# Minibinder variants against a YbgC/FadM family thioesterase

The starting design is a 63-residue minibinder modelled with its first strand paired against a strand of the target, a YbgC/FadM family acyl-CoA thioesterase from Alphaproteobacteria. All structures and outcomes here are computed predictions about the interface, not measurements.

Target sequence: MSAREWPDLAGRIEGQTHILPVRVYYEDTDFSGIVYHANYLRFAERGRSDFLRVVGISHTELFDGEDPLAFAIHRMEIDFVKPARIDELLEVHTRYTRAGGARLEAEQAIYRQAAGELDPIWRAKVFAAVIDLKGRPRRMPAEVRDALKTYVQPAVQ

Starting binder sequence: PRKLELDPKTDFKLARLDFDLKTGEIKLTVENQKGQIALVTKRSVDSLWDKILNNPGAVEVLN

A model of the two together, with the target as the first chain:
Amino acid sequence: MSAREWPDLAGRIEGQTHILPVRVYYEDTDFSGIVYHANYLRFAERGRSDFLRVVGISHTELFDGEDPLAFAIHRMEIDFVKPARIDELLEVHTRYTRAGGARLEAEQAIYRQAAGELDPIWRAKVFAAVIDLKGRPRRMPAEVRDALKTYVQPAVQ
Amino acid sequence: PRKLELDPKTDFKLARLDFDLKTGEIKLTVENQKGQIALVTKRSVDSLWDKILNNPGAVEVLN
Repeated sequence: MSAREWPDLAGRIEGQTHILPVRVYYEDTDFSGIVYHANYLRFAERGRSDFLRVVGISHTELFDGEDPLAFAIHRMEIDFVKPARIDELLEVHTRYTRAGGARLEAEQAIYRQAAGELDPIWRAKVFAAVIDLKGRPRRMPAEVRDALKTYVQPAVQ
Repeated sequence: PRKLELDPKTDFKLARLDFDLKTGEIKLTVENQKGQIALVTKRSVDSLWDKILNNPGAVEVLN
């Protein structure tokens, strides 16, 4: 690893869970230093994106090919447990629960980390579909499905 | 009709976002700690949260 590489920039996988550390900055918070509700969704998006990056999937491979495809969220189910505040250290935990057909689904949690302990503050289930440029559902590319298959852990039904 | 009672910093229990991929409309359904359920529809996530958090008294409770 060269001296210019930052191995933790995209987080890391532990078992079947991707973990992305996030520091809360003033830009993430309202006047009182509490994180805006919409910004938890931005933290979660980084986690989902960096999971795909760590397993070798990139936006360029999906969007700029001969048949451009994208992931589009069609539903999120969110539990706001506790607020996060300025300068706190958070961990975004991401686990993919489905990667097949036209569907990519994830369970995510955000924890506040302090003194080596994790406090759950936010949870979500995320439901995405693979779509083409016209918004029509399309089959997930085999490269994406295969990169994720050892990490996919189906939700308990 | 009852209006949504909300402390915007602490009082959410659950939220659900539904994205209509064809129209670009986004529907936010929230439940507060008292079990009140409210619905807001906008075209951006920031506008949804702004409506709920900054003007909850203008949001109608569904239950």

Binder residues Ala15, Leu17 and Phe19 form backbone hydrogen bonds with target Ile78, Met76 and His74, respectively. From the binder's helix, Asp46 forms a salt bridge with target Arg42, while Trp49 covers target His37, Ala38 and Phe80. The loop before the binder's first strand reaches target Asp30, Ser32 and Ile34. Each variant is built on, and compared with, the best design so far, called the parent sequence. Changes are always in the binder.

1. Proline 8 goes to lysine and lysine 9 to glutamate, both in the loop. Pro8 grazes target His37, while Lys9 forms a salt bridge with target Asp30, hydrogen-bonds to Ser32 and rests on Ile34. For this binder, the pair is predicted to hinder binding. The variant cannot be placed reliably on the target. Glutamate may be repelled by target Asp30, and losing proline may loosen the loop.

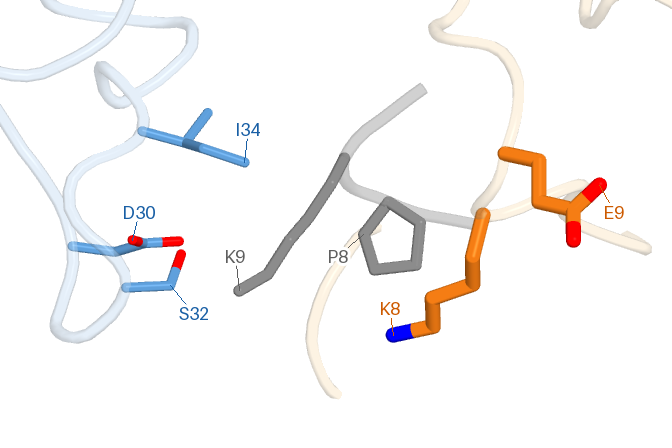
Proline 8 to lysine and lysine 9 to glutamate, overlaid on the parent's pose near target Asp30, Ser32 and Ile34, with old side chains gray, new ones orange and target residues blue. Here and below, any dashes link polar atoms that lie close in one sampled model; the text counts only contacts that most of the models share.

2. Phenylalanine 12, a loop residue lying against target His37 and Phe80, goes to arginine. If this change is introduced, binding is expected to improve greatly, and the variant becomes the parent sequence. Arg12 forms a salt bridge with target Asp79 and contacts Val81. Binder Lys13 now hydrogen-bonds to target His37 and leans on Phe80, and binder Val45 meets target Ala38. These gains apparently outweigh the nearby positive charge of target Arg123.

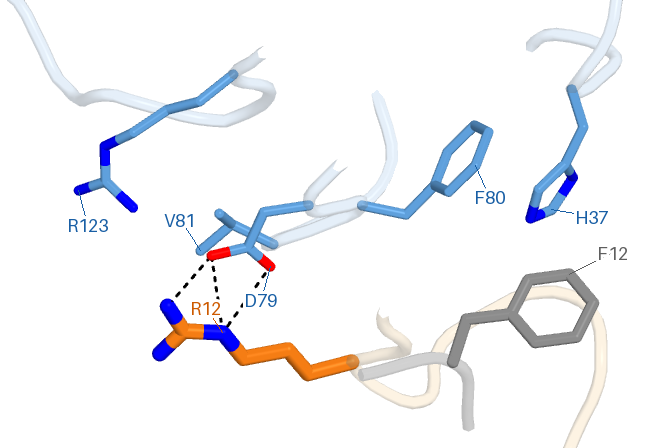
Phenylalanine 12 to arginine, with target His37, Asp79, Phe80, Val81 and Arg123.

3. Lysine 13, in the first strand, goes to phenylalanine. The lysine hydrogen-bonds to target His37 and both rests on target Phe80 and pairs with its backbone. When this change is applied, predicted binding stays about the same, so the parent is kept. Phe13 retains the backbone bond and lies against both target rings. Binder Asp18 gains a salt bridge with target Arg75, but binder Lys9 and Val45 lose touch with target Ile34 and Ala38. The gains and losses seem to cancel.

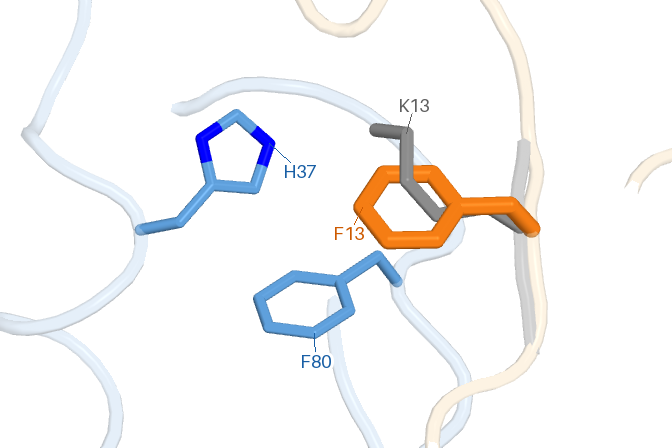
Lysine 13 to phenylalanine, with target His37 and Phe80.

4. Lysine 9 goes to tyrosine and valine 45 to glutamate. Lys9 engages target Asp30, Ser32 and Ile34, and Val45, in the helix, touches target Ala38. This variant's modelled binding falls far below the parent's. No dependable binding position emerges. Tyrosine cannot supply lysine's salt bridge, and glutamate brings a charge to a nonpolar contact, so either could be responsible.

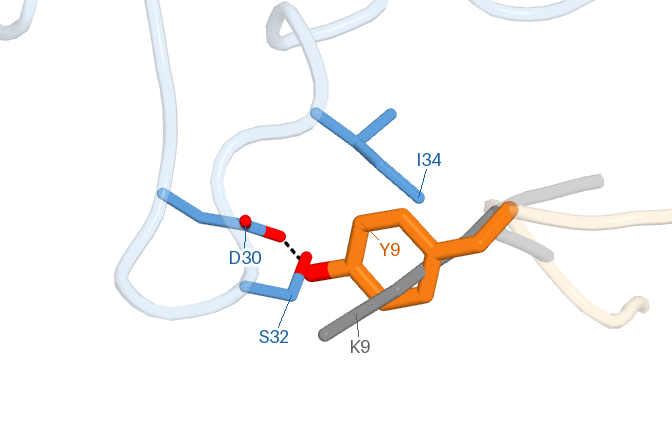
Lysine 9 to tyrosine, with target Asp30, Ser32 and Ile34.

5. Leucine 14, a strand residue resting on target Asp79, goes to arginine. The likely effect is that binding gets weaker in the prediction. Arg14 still touches target Asp79 but forms no salt bridge with it. The contacts do not explain the decline, though crowding of positive charge near binder Arg12 and Arg16 may contribute.

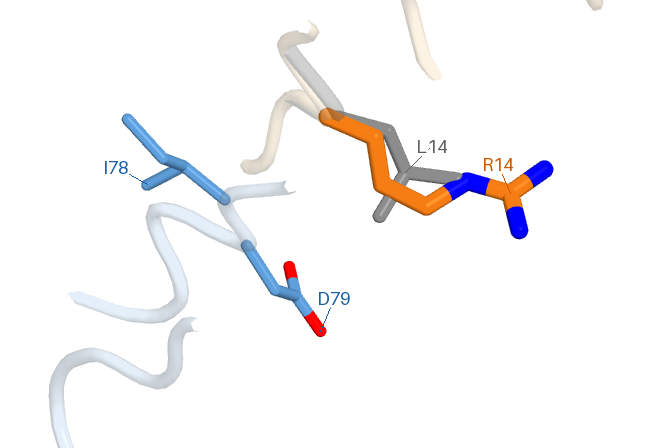
Leucine 14 to arginine, with target Ile78 and Asp79.

6. Alanine 15 goes to tyrosine and arginine 16 to tryptophan. Ala15 pairs with the backbone of target Ile78 and touches Phe80, while Arg16 lies against the like-charged target Arg75. For this binder, the two changes are predicted to hinder binding severely. Tyr15 keeps alanine's contacts and adds target His37, and Trp16 covers target Arg75 and Glu77. Binder Leu17 and Asp18 also gain contacts, but Lys13 and Val45 lose their packing against target Phe80 and Ala38. The bulky rings may disturb the fit, although neither can be blamed alone.

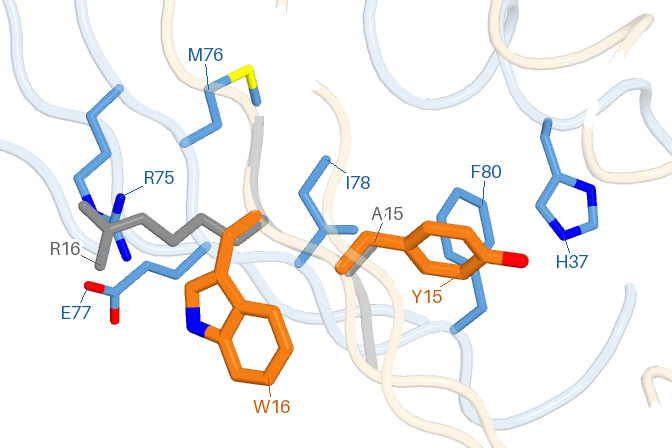
Alanine 15 to tyrosine and arginine 16 to tryptophan, with target His37, Arg75, Glu77, Ile78 and Phe80.

7. Leucine 17, which pairs with the backbone of target Met76 and nestles against that residue, goes to valine. When this change is applied, computed binding weakens sharply. The binder's placement becomes uncertain. Valine generally suits strands, so the likelier problem is that its shorter, branched side chain cannot fill leucine's space.

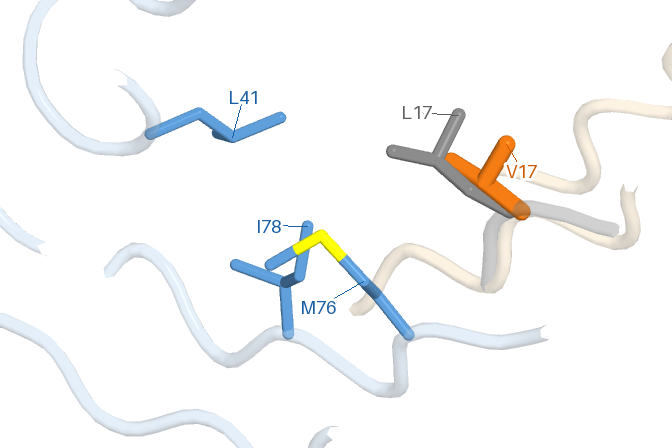
Leucine 17 to valine, with target Leu41, Met76 and Ile78.

8. Lysine 13 goes to phenylalanine and asparagine 32 to threonine. Lys13 contacts target His37 and Phe80, whereas Asn32, in the second strand, has no lasting contact with the target. In predicted binding, this variant underperforms the parent by a wide margin. Phe13 makes the same contacts as in variant 3, binder Val45 again leaves target Ala38, and Thr32 stays off the interface. Since Phe13 alone is neutral, suspicion falls on Thr32, perhaps acting through the binder's own fold.

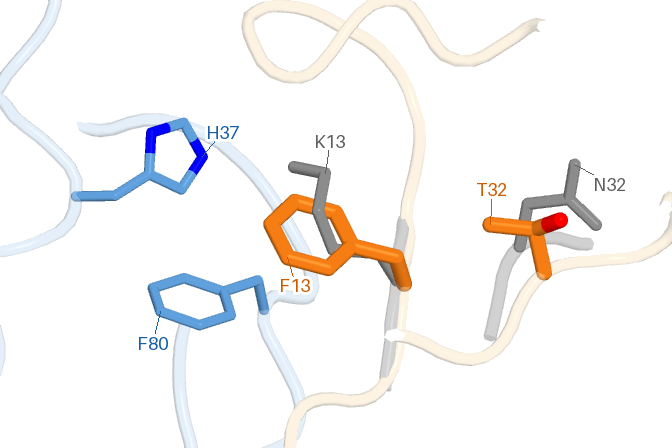
Lysine 13 to phenylalanine and asparagine 32 to threonine, with target His37 and Phe80.

9. Lysine 51, a helix residue without consistent target contact, goes to leucine. The expected effect is much weaker binding. Leu51 does not engage the target either, so the interface contacts leave this result unexplained.

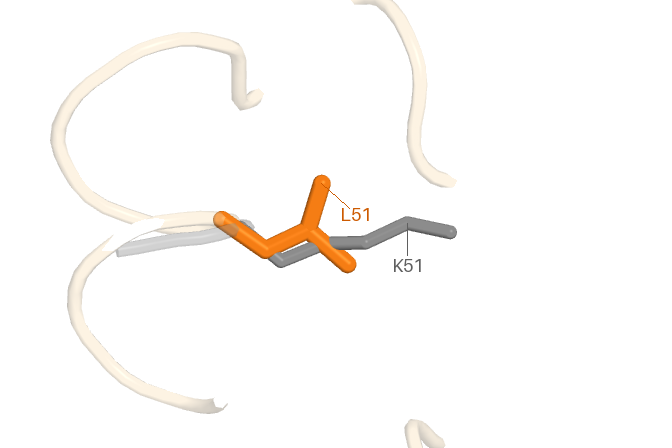
Lysine 51 to leucine, with no target residue near enough to be drawn.

10. Phenylalanine 19 goes to serine. This strand residue lies against target Ile73 and His74 and pairs with the latter's backbone. For this binder, the change is predicted to hinder binding greatly. Ser19 keeps its interactions with target His74 but loses Ile73, and binder Val45 slips off target Ala38. A small polar side chain probably cannot replace the ring's nonpolar surface, even with the backbone bond intact.

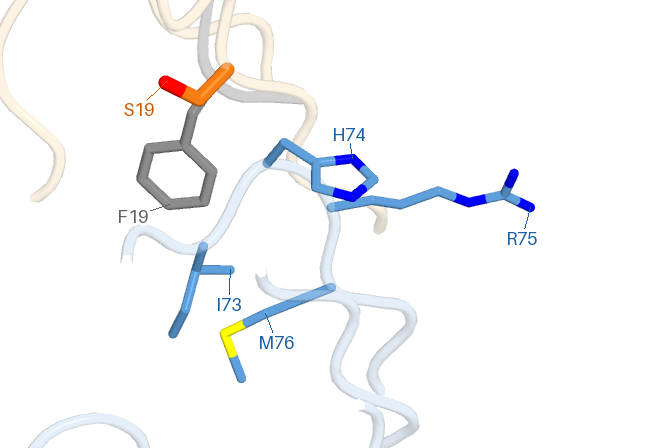
Phenylalanine 19 to serine, with target Ile73, His74, Arg75 and Met76.

11. Leucine 17 goes to tyrosine and leucine 53 to glutamine. Leu17 sits on target Met76, and Leu53, in the helix, on target His37. If both changes are introduced, binding is expected to weaken greatly. Tyr17 keeps its backbone bond, but its side chain meets target Leu41 and Ile78 instead of Met76. Gln53 only brushes target Tyr36 and His37. An oversized residue at 17, lost nonpolar packing at 53, or both could account for the drop.

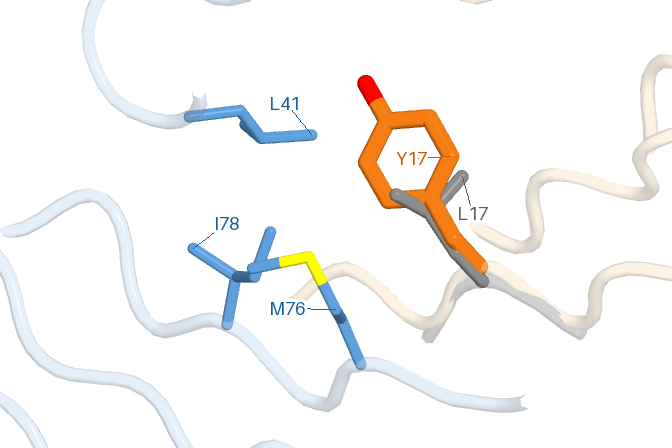
Leucine 17 to tyrosine, with target Leu41, Met76 and Ile78.

12. Aspartate 11 goes to tyrosine and alanine 15 to leucine. Asp11, in the loop, skims target Phe80, while Ala15 rests on that residue and pairs with target Ile78. The variant's computed binding trails the parent's by far. Its position on the target is unresolved. As in variant 6, a larger residue at 15 may crowd the paired strands, but here too a second change clouds the reading.

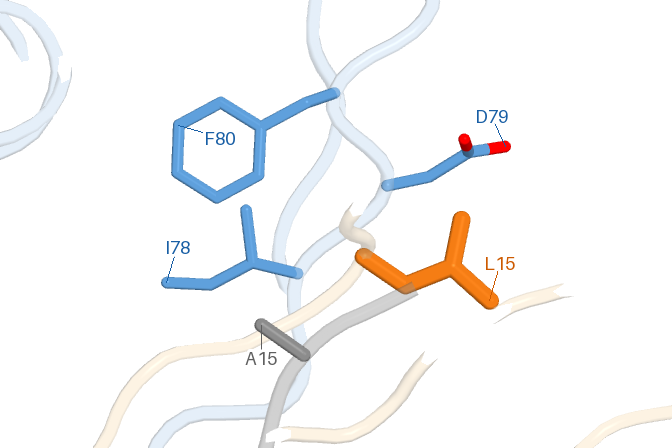
Alanine 15 to leucine, overlaid on the parent's pose, with target Ile78, Asp79 and Phe80.

13. Lysine 13 goes to phenylalanine and tryptophan 49 to phenylalanine. Both original residues contact target His37 and Phe80, and Trp49 also touches target Ala38. The predicted effect is much stronger binding, and both changes pass into the parent sequence. Phe13 lies against the target rings with its backbone bond preserved, and Phe49 keeps all of tryptophan's partners. Because Phe13 alone is neutral, the gain appears to need Phe49, either by itself or together with Phe13. The smaller ring may fit this shared aromatic patch more comfortably.

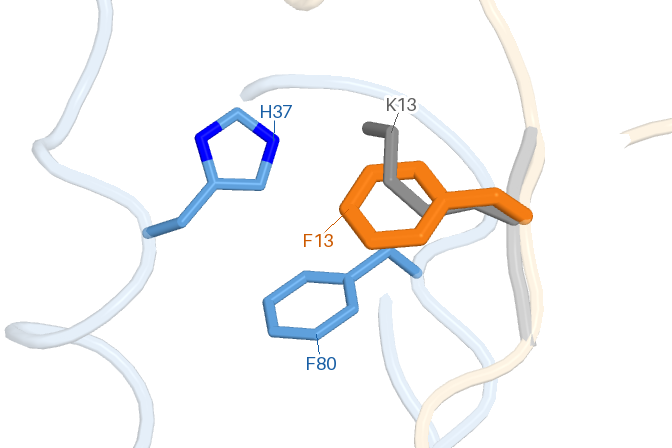
Lysine 13 to phenylalanine, beside target His37 and Phe80.

14. Alanine 15 goes to tyrosine and phenylalanine 49 to methionine. Both original residues touch target Phe80, and Phe49 also covers target His37 and Ala38. When these changes are applied, modelled binding weakens greatly. Tyr15 keeps alanine's contacts without adding any, and Met49 no longer reaches target His37. Crowding at 15 and loss of the ring at 49 are both plausible causes.

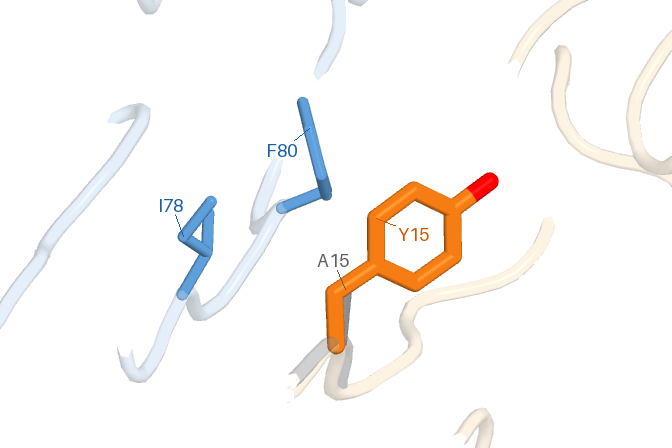
Alanine 15 to tyrosine, with target Ile78 and Phe80.

15. Arginine 12 goes to valine and aspartate 46 to glutamate. Arg12 forms a salt bridge with target Asp79 and touches Val81, while Asp46 forms one with target Arg42. This variant is predicted to bind far less well than the parent. Val12 retains only target Val81, Glu46 preserves its salt bridge, and binder Asp18 gains one with target Arg75. Losing the pairing with target Asp79 is the most visible explanation, though the longer side chain at 46 may also matter.

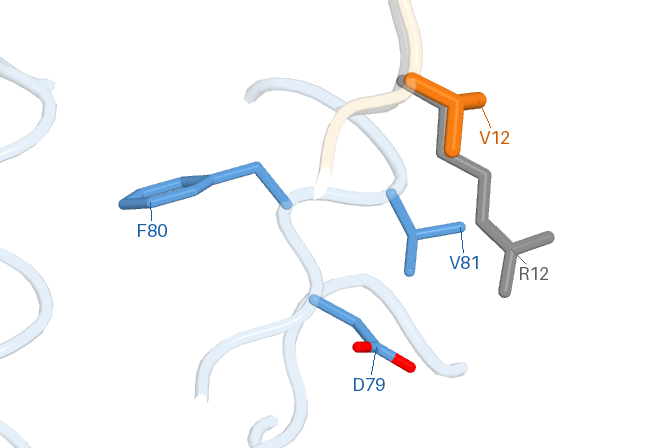
Arginine 12 to valine, with target Asp79, Phe80 and Val81.

16. Proline 8, in light contact with target Ile34 and His37, goes to leucine. The expected effect is that binding gets much weaker. No reliable bound arrangement is found. Proline restricts backbone motion, so it may serve mainly to hold the loop in shape.

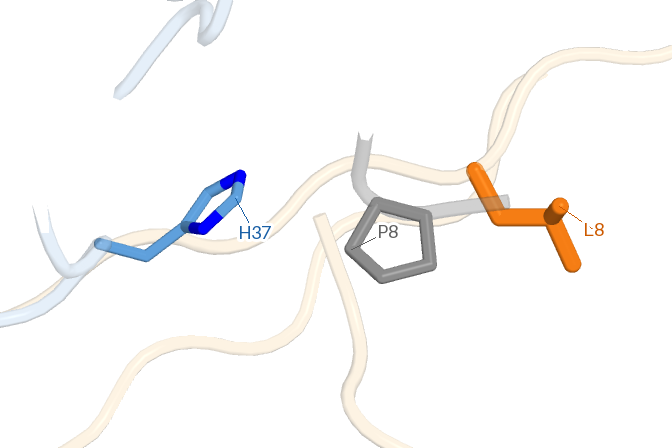
Proline 8 to leucine, overlaid on the parent's pose, with target His37.

The best design overall is variant 13, which carries phenylalanine 12 to arginine, lysine 13 to phenylalanine and tryptophan 49 to phenylalanine. Its interface is modelled with confidence, and its predicted binding is far better than the starting design's.

Final binder sequence: PRKLELDPKTDRFLARLDFDLKTGEIKLTVENQKGQIALVTKRSVDSLFDKILNNPGAVEVLN

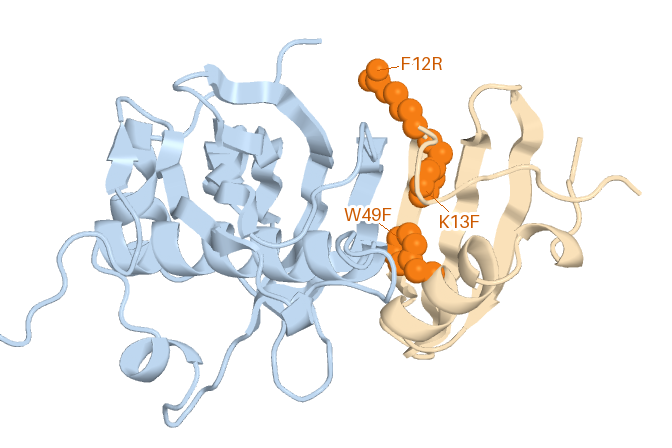
The whole final complex, with the target pale blue, the binder pale orange and side chains that differ from the start as orange spheres.

Against this target, the predictions favor a binder strand whose positions 13, 15, 17 and 19 pair with the backbone of target Phe80, Ile78, Met76 and His74. The preferred side chains are a small alanine at 15, leucine at 17 against target Met76, and phenylalanine at 19 against target Ile73. The patch formed by target His37, Ala38 and Phe80 suits nonpolar cover, best supplied here by Phe13 and Phe49 together, alongside Val45 and Leu53. Charged partners complete the interface, with binder Arg12 facing target Asp79 and binder Asp46 facing target Arg42.

The predictions disfavor shrinking 17 or 19, placing arginine at 14 and replacing Pro8. Enlarging 15 or 17 and replacing Lys9 also look unfavorable, though that evidence comes only from paired changes. Binder Asn32 and Lys51 appear worth keeping too, even though neither makes lasting contact with the target.